Side-chain requirements of a minibinder against a DUF559 domain-containing protein

The surface that the binder covered on this DUF559 domain-containing protein was formed by an exposed helix, a second helix from near the C-terminus, and the neighbouring loops and strands. A 63-residue minibinder lay across it, chiefly through its own second and third helices. All structures and outcomes described here were computed, and none was measured in the laboratory.

Target sequence: MVKSRVHRRKPFALNKPKRQTRKINKSSAFWQKLARTEPNNAEMTLYGIMCYLDLPYKYTGSGQFILMGCAPDFVHREKRKVVEMYGERWHDPSEEEARIKLFSMSDYQTLIVWQKELKPDNRKKLYKKLQEFELLV

Starting binder sequence: MLEELIEKYAKNGKLSVDDFEKFMRELSKKIREKKGSSEDEEIEILDKAFERAKFFWKNPSNQ

Here is the predicted structure of the unmutated complex.
């Protein structure tokens, strides 16, 4: 259970702050833009794979769920698990351990999927990785 | 099968995240109903579905 709603840039405010103009500063604009984002192609592909495997994740990358001040890409509907889609151009491997540790502070288990793992040649490995994560207590 | 499912769930030429989920879950059911498929054949069908679905969602606004 997430105990607090720590968010650096809250996305739950709608883009029409009719009663609170304070929300229109640069931070607020950033969170409003995030709330309007949609998954990129890699995130949609991973989501499709998880749906195919009948894994009960929902997309939360637009800030629908905030965990330790971050917006995870996918959160499990029933368990304290998140899945993150990482591109090799944007992340270095050391970030994986740090993210797993950060979310574990709220008793979440985290799986990082790298973009190269989405390739068909790696697909069976990815299925195993996702299914093993589902079984992890 | 694939084109019929895309047309069923795409609205005004767009496939939302929620509609993509529904599309994928129905596609998965149809793949499992198909007898004699190898896992490699199922992966091929899935990848065609991903390529096709890309035409139905906007460029991600997230940069």
């Amino acid at each position: 259970m997430v105990k607090s709603r720590v968010h650096r840039r809250k996305p739950f405010a709608l883009n029409k702050p009719k009663r609170q103009t304070r929300k229109i500063n640069k931070s607020s604009a950033f969170w409003q833009k995030l709330a309007r984002t949609e998954p990129n192609n890699a995130e949609m592909t991973l989501y499709g794979i998880m749906c195919y495997l009948d894994l009960p994740y929902k997309y939360t990358g637009s800030g629908q769920f905030i965990l330790m001040g971050c917006a995870p890409d996918f959160v499990h509907r029933e368990k304290r698990k998140v899945v993150e889609m990482y591109g090799e151009r944007w992340h270095d491997p050391s970030e994986e351990e740090a993210r797993i540790k950060l979310f574990s502070m709220s008793d979440y288990q985290t799986l990082i999927v790298w973009q190269k793992e989405l390739k068909p040649d790696n697909r069976k490995k990815l299925y195993k990785k996702l299914q093993e994560f589902e079984l992890l207590v | 099968m694939l084109e019929e499912l895309i047309e069923k769930y795409a609205k005004n030429g767009k496939l939302s995240v929620d509609d993509f989920e529904k599309f994928m879950r129905e596609l998965s059911k149809k793949i499992r109903e198909k007898k004699g498929s190898s896992e490699d054949e199922e992966i091929e069908i899935l990848d065609k579905a991903f390529e096709r679905a890309k035409f139905f969602w906007k460029n991600p606004s997230n940069q």

Each design added swaps to the running best, initially the starting binder, and was compared with it.

The first design combined R32K in the binder's second helix with E42H in its third. R32 had hydrogen-bonded to the backbone of target Y52, and E42 to the same tyrosine. The pair was expected to enhance affinity and became the running best. Both new residues kept those bonds and also rested against Y52, while K32 took over a salt bridge to target D54 from binder R25. Closer enclosure of the tyrosine may explain the gain, though neither swap was tested alone.

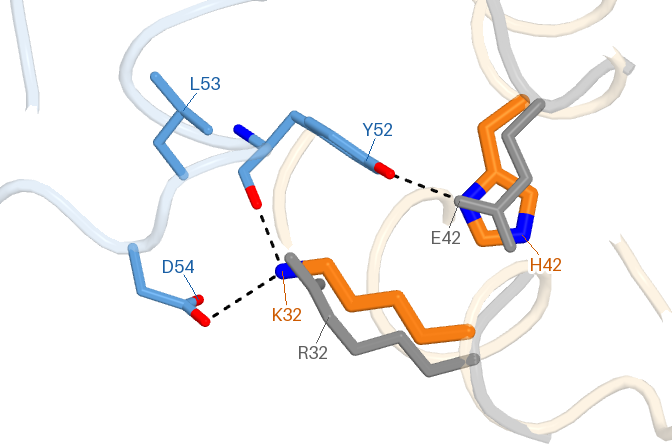
R32K and E42H beside target Y52, L53 and D54, with old side chains in gray, new ones in orange and target residues in blue. Each close-up shows one of several predicted models, with close polar atoms joined by dashes; the text follows the consensus of the predictions, so the two can differ.

The next design carried V17P, F55D, K58N and N59P. V17, in the second helix, had touched target P39, Y47 and Y59. F55 in the third helix and N59 in the C-terminal loop had no lasting partners, and nearby K58 only grazed target E38, P39 and N40. Affinity was expected to rise, and all four swaps were carried forward. Both prolines met target Y59, while D55 and N58 made no stable contact. Binder W57 gained contacts with target N40 and Y47, including a hydrogen bond to the N40 backbone, suggesting a better-seated loop.

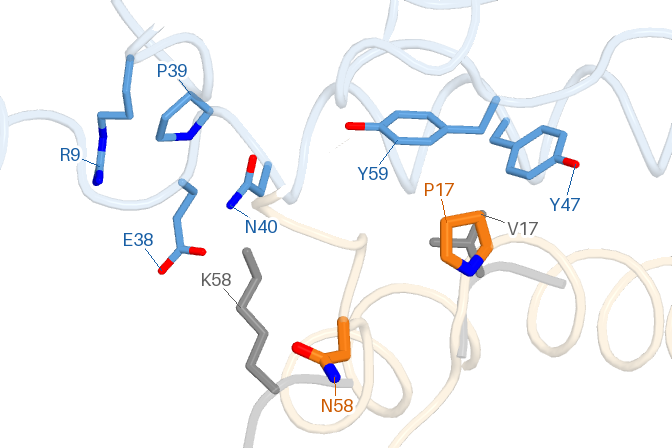
V17P and K58N near target E38, P39, N40, Y47 and Y59.

P17M, M24Y, K32F and E39Q followed. P17 had lain against target Y59, M24 in the second helix against G48 and C51, K32 against Y52 and D54, and E39 in the third helix against K124 and Y127. The set was expected to reduce affinity sharply. M17 reached further, to target P39, M44 and Y47, and Y24 and Q39 kept their predecessors' partners, but F32 lost the lysine's polar bonds. Binder F20, E21 and I31 also lost contacts, perhaps because bulkier neighbours kept the helix from lying flush.

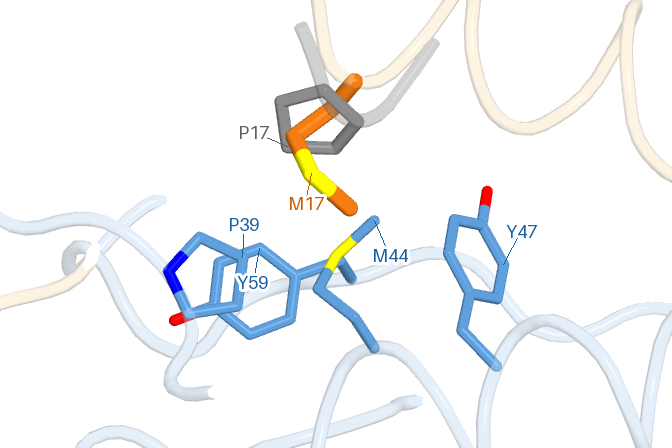
P17M with target P39, M44, Y47 and Y59.

Another design joined K32L and E39Q to F50Y and A53D in the third helix. K32 had bonded to target Y52 and D54, E39 had met K124 and Y127, F50 had covered T45, G48 and I49, and A53 had brushed M44. A large reduction in affinity was expected. The binder moved, leaving L32 without a partner, Q39 and Y50 in only glancing contact, and D53 against target N41. The added hydroxyl may have suited the largely nonpolar F50 site poorly, although the other swaps could also be responsible.

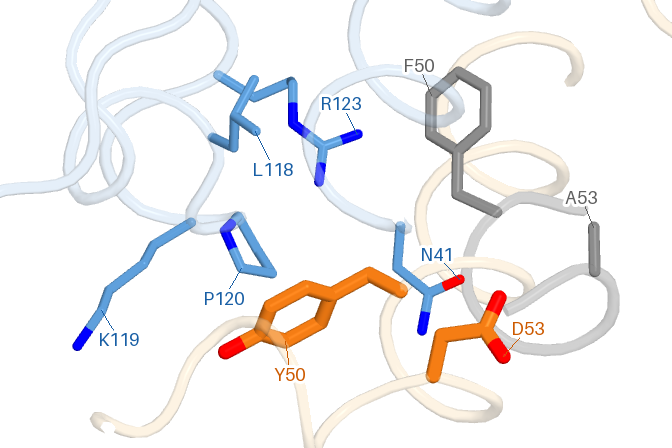
F50Y and A53D near target N41, P120 and R123, with the old binder laid onto the new pose.

M24I, K32Y, A53R and W57F were then combined. M24 had covered target G48 and C51, K32 had held Y52 and D54, A53 had skimmed M44, and W57 had spanned N40, M44, Y47 and Y59. These swaps were expected to lower affinity greatly. In an altered binding position, I24 added target Y52 and R53 hydrogen-bonded to N41, but Y32 and F57 made no lasting contact. Phenylalanine lacks the breadth and ring NH of tryptophan, a plausible part of the loss.

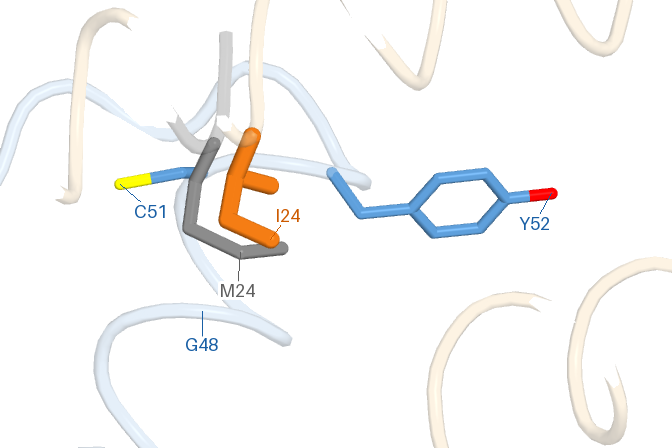
M24I against target G48, C51 and Y52.

The following design contained S16T, E39D, I43D and P59G. S16, in a loop, had no regular partner. E39 and I43, both in the third helix, had shared target K124 and Y127, with I43 also reaching R123, and P59 had touched Y59. Affinity was expected to fall. D43 hydrogen-bonded to target Y127 but left the basic residues, D39 scarcely reached the surface, and T16 and G59 remained free. Complementary charge apparently did not make up for shorter side chains and a more flexible loop.

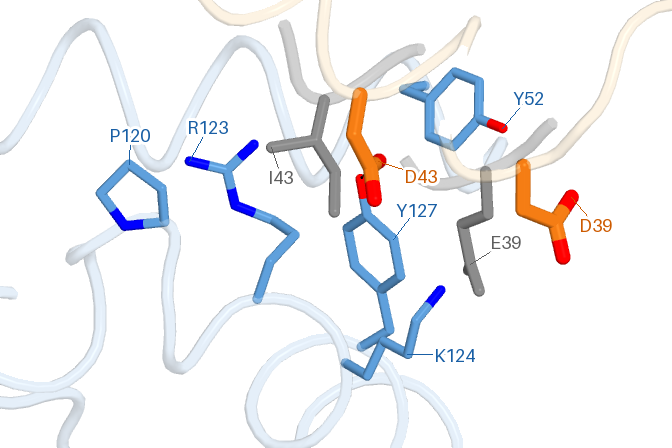
I43D and E39D near target Y52, R123, K124 and Y127.

P17G, R25L, K32L and H42N came next. P17 had met target Y59, R25 in the second helix had touched C51 and bonded to the L55 backbone, and K32 and H42 had both bonded to Y52, with K32 also bridging to D54. Together the swaps were expected to reduce affinity. L32 still lay against target Y52, but G17 and N42 made only faint contact and L25 none. The loss of polar bonds around this end of the target helix probably contributed.

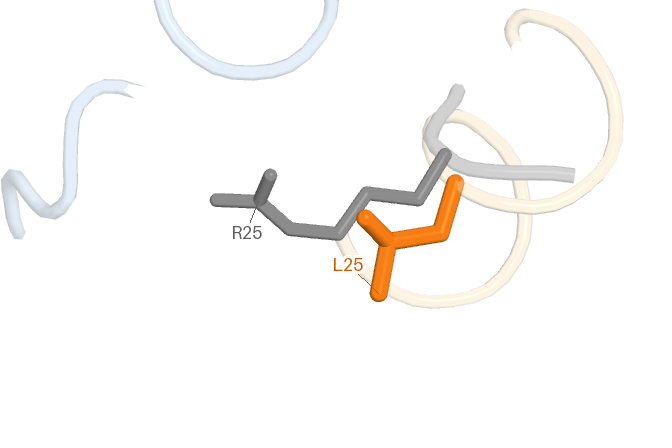
R25L, with the old binder laid onto the new pose and no target residue close enough to be drawn.

Two third-helix swaps, I43V and L46M, were made together. I43 had spanned target R123, K124 and Y127, and L46 had leaned on Y52. Expected affinity was essentially unchanged, and the running best was retained. V43 kept only target R123, while M46 preserved the Y52 contact. Both positions therefore seemed to tolerate a modest change of hydrophobic shape.

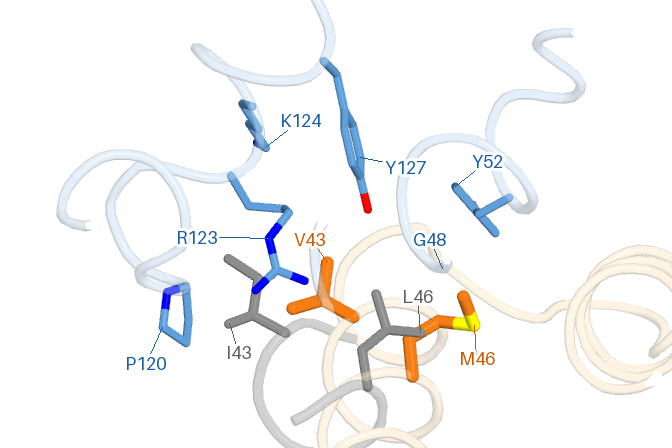
I43V and L46M near target Y52, R123, K124 and Y127.

E21F was paired with F50N. E21, in the second helix, had touched target C51, hydrogen-bonded to Y47 and formed a salt bridge with R77, while F50 had covered T45, G48 and I49. The expected effect was reduced affinity. F21 stayed against target Y47 and C51 without the polar bonds, and N50 retained only T45. Each swap removed chemistry that seemed matched to its site, so either could account for the decline.

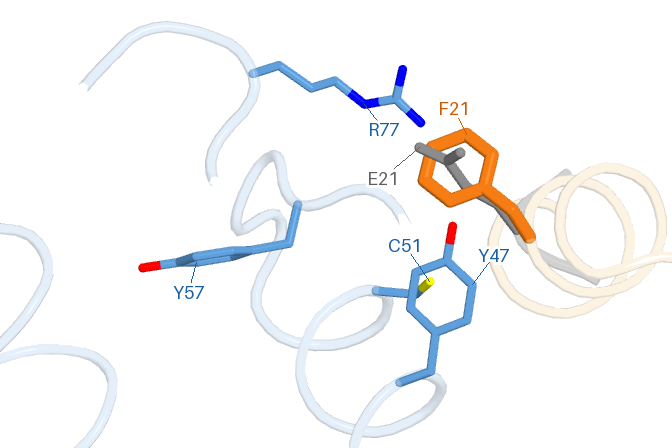
E21F with target Y47, C51, Y57 and R77.

A further design introduced F20Q and K54M. F20, in the second helix, had lain over target M44, Y47 and G48, and K54, in the third, against N41. Affinity was expected to drop steeply. The binder settled differently, with M54 still on target N41 but Q20 touching only M44, and binder W57 lost target N40 and Y47. Glycine leaves an open patch on a helix, which a flat ring probably covered better than a flexible amide.

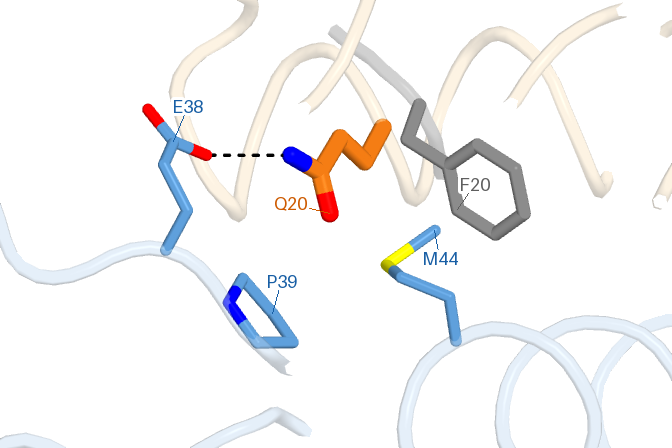
F20Q near target E38, P39 and M44, with the old binder laid onto the new pose.

K32R and P59N restored two starting residues, replacing the lysine that engaged target Y52 and D54 and the proline beside target Y59. This was expected to reduce affinity. The binder was repositioned, and R32 kept its hold on target Y52 while the D54 bridge returned to binder R25. N59 had no partner, and binder W57 lost target N40 and Y59, consistent with the proline having supported the loop.

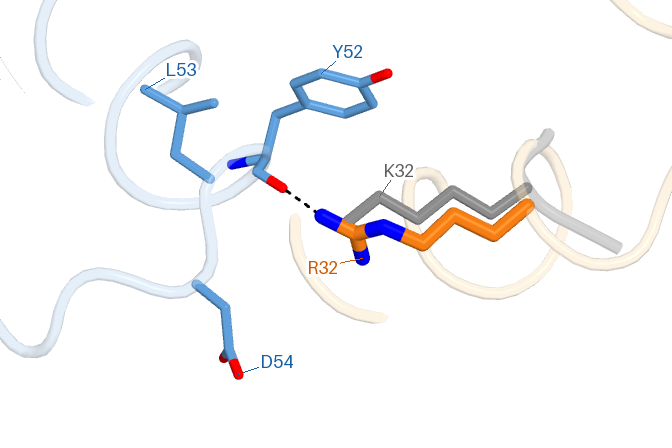
K32R beside target Y52, L53 and D54.

I43Q was combined with the loop swaps P59Q, P60Q and Q63T. I43 had touched target R123, K124 and Y127, P59 had met Y59, P60 had bonded through its backbone to S62, and Q63 had grazed K10. Lower affinity was expected. Q43 kept target R123 and hydrogen-bonded to the P120 backbone, but Q59 and Q60 only brushed E38, and T63 was free. Binder W57 lost target N40, again suggesting a loosened loop.

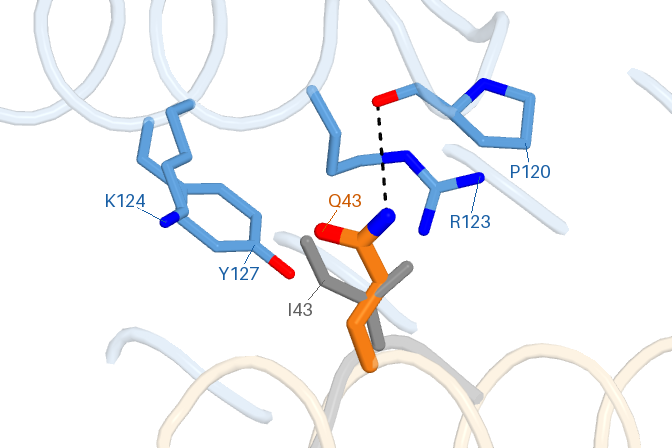
I43Q with target P120, R123, K124 and Y127.

K54Q and P60S replaced the residues that met target N41 and S62, respectively. No appreciable change in affinity was expected, so neither was kept. Q54 hydrogen-bonded to target N41 and touched M44. S60 largely withdrew from target S62, but binder P59 formed a backbone bond there instead, which may have compensated.

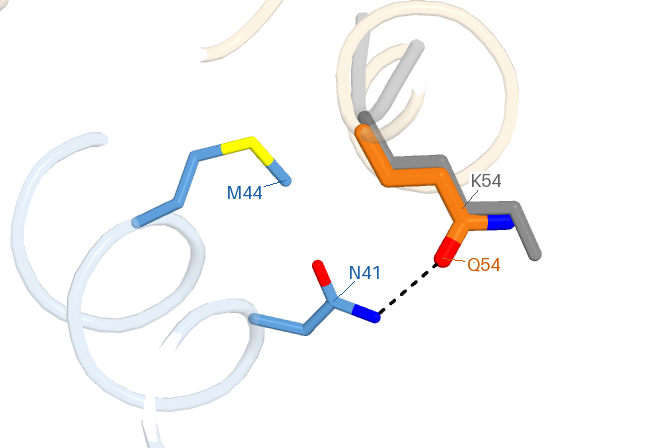
K54Q beside target N41 and M44.

Another set comprised F20V, S28A, K54Y and W57I. F20 had covered target M44, Y47 and G48, S28 in the second helix had touched Y52, K54 had met N41, and W57 had spanned N40, M44, Y47 and Y59. It was expected to reduce affinity substantially. A28 kept target Y52 and Y54 added M44, but V20 retained only Y47 and I57 only M44. Shrinking both aromatics probably cost more than the new contacts, including a salt bridge from binder K14 to target E38, could repay.

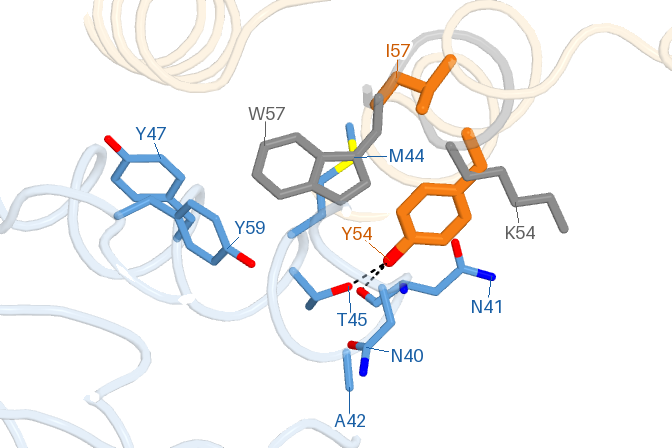
W57I and K54Y near target N40, N41, M44, Y47 and Y59.

K32R, E39H, I43V and P59I were also tried together. K32 had engaged target Y52 and D54, E39 and I43 had shared K124 and Y127, I43 had also met R123, and P59 had touched Y59. The design was expected to bind less tightly. H39 kept its predecessor's partners, V43 held only target R123, and I59 moved to N40. R32 lacked the bridge to target D54, and binder D40 lost its bridge to target K124. Since I43V had been tolerated earlier, the other swaps were likelier causes.

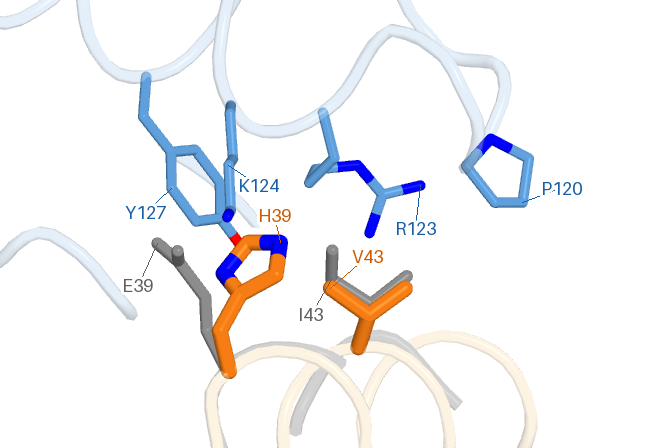
I43V and E39H near target P120, R123, K124 and Y127.

P17T and F20L altered the proline beside target Y59 and the ring over M44, Y47 and G48. A large loss of affinity was expected. T17 still touched target Y59, whereas L20 kept only M44, and binder W57 lost target N40. Hydrophobicity alone seemed insufficient at position 20, although the threonine may have contributed.

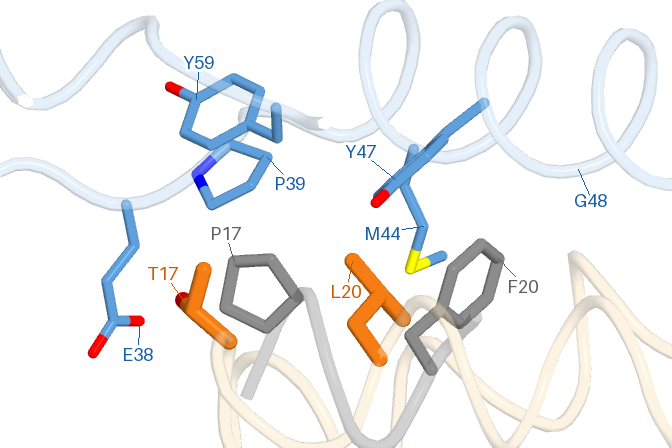
F20L and P17T near target P39, M44, Y47, G48 and Y59.

The best design overall was therefore the second, carrying V17P, R32K, E42H, F55D, K58N and N59P. It had a confidently modelled interface and was expected to bind far more tightly than the starting binder.

Final binder sequence: MLEELIEKYAKNGKLSPDDFEKFMRELSKKIKEKKGSSEDEHIEILDKAFERAKDFWNPPSNQ

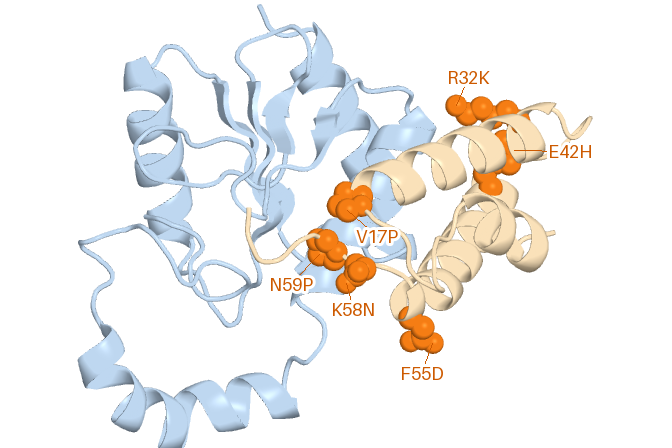
The whole final complex, with the target in pale blue, the binder in pale orange and side chains that differ from the start as orange spheres.

The predictions favored broad aromatic cover of the target helix from M44 to I49, supplied by binder F20, F50 and W57. Every design that replaced F20 or W57 was expected to lose much affinity, although other swaps always accompanied them. Around this core, the models favored glutamate at binder position 21 for target Y47 and R77, lysine at 32 and histidine at 42 for target Y52 and D54, and prolines at 17 and 59 beside target Y59. Binder positions 43 and 46 accepted modest hydrophobic changes, and 54 and 60 accepted neutral polar residues, while binder D40 and D47 paired with target K124 and R123. The changes to avoid, on these predictions, were smaller or more polar replacements for the core aromatics, a strongly polar residue at 43, nonpolar residues in place of the charged ones at 21, 25 and 32, and removal of the proline at 59.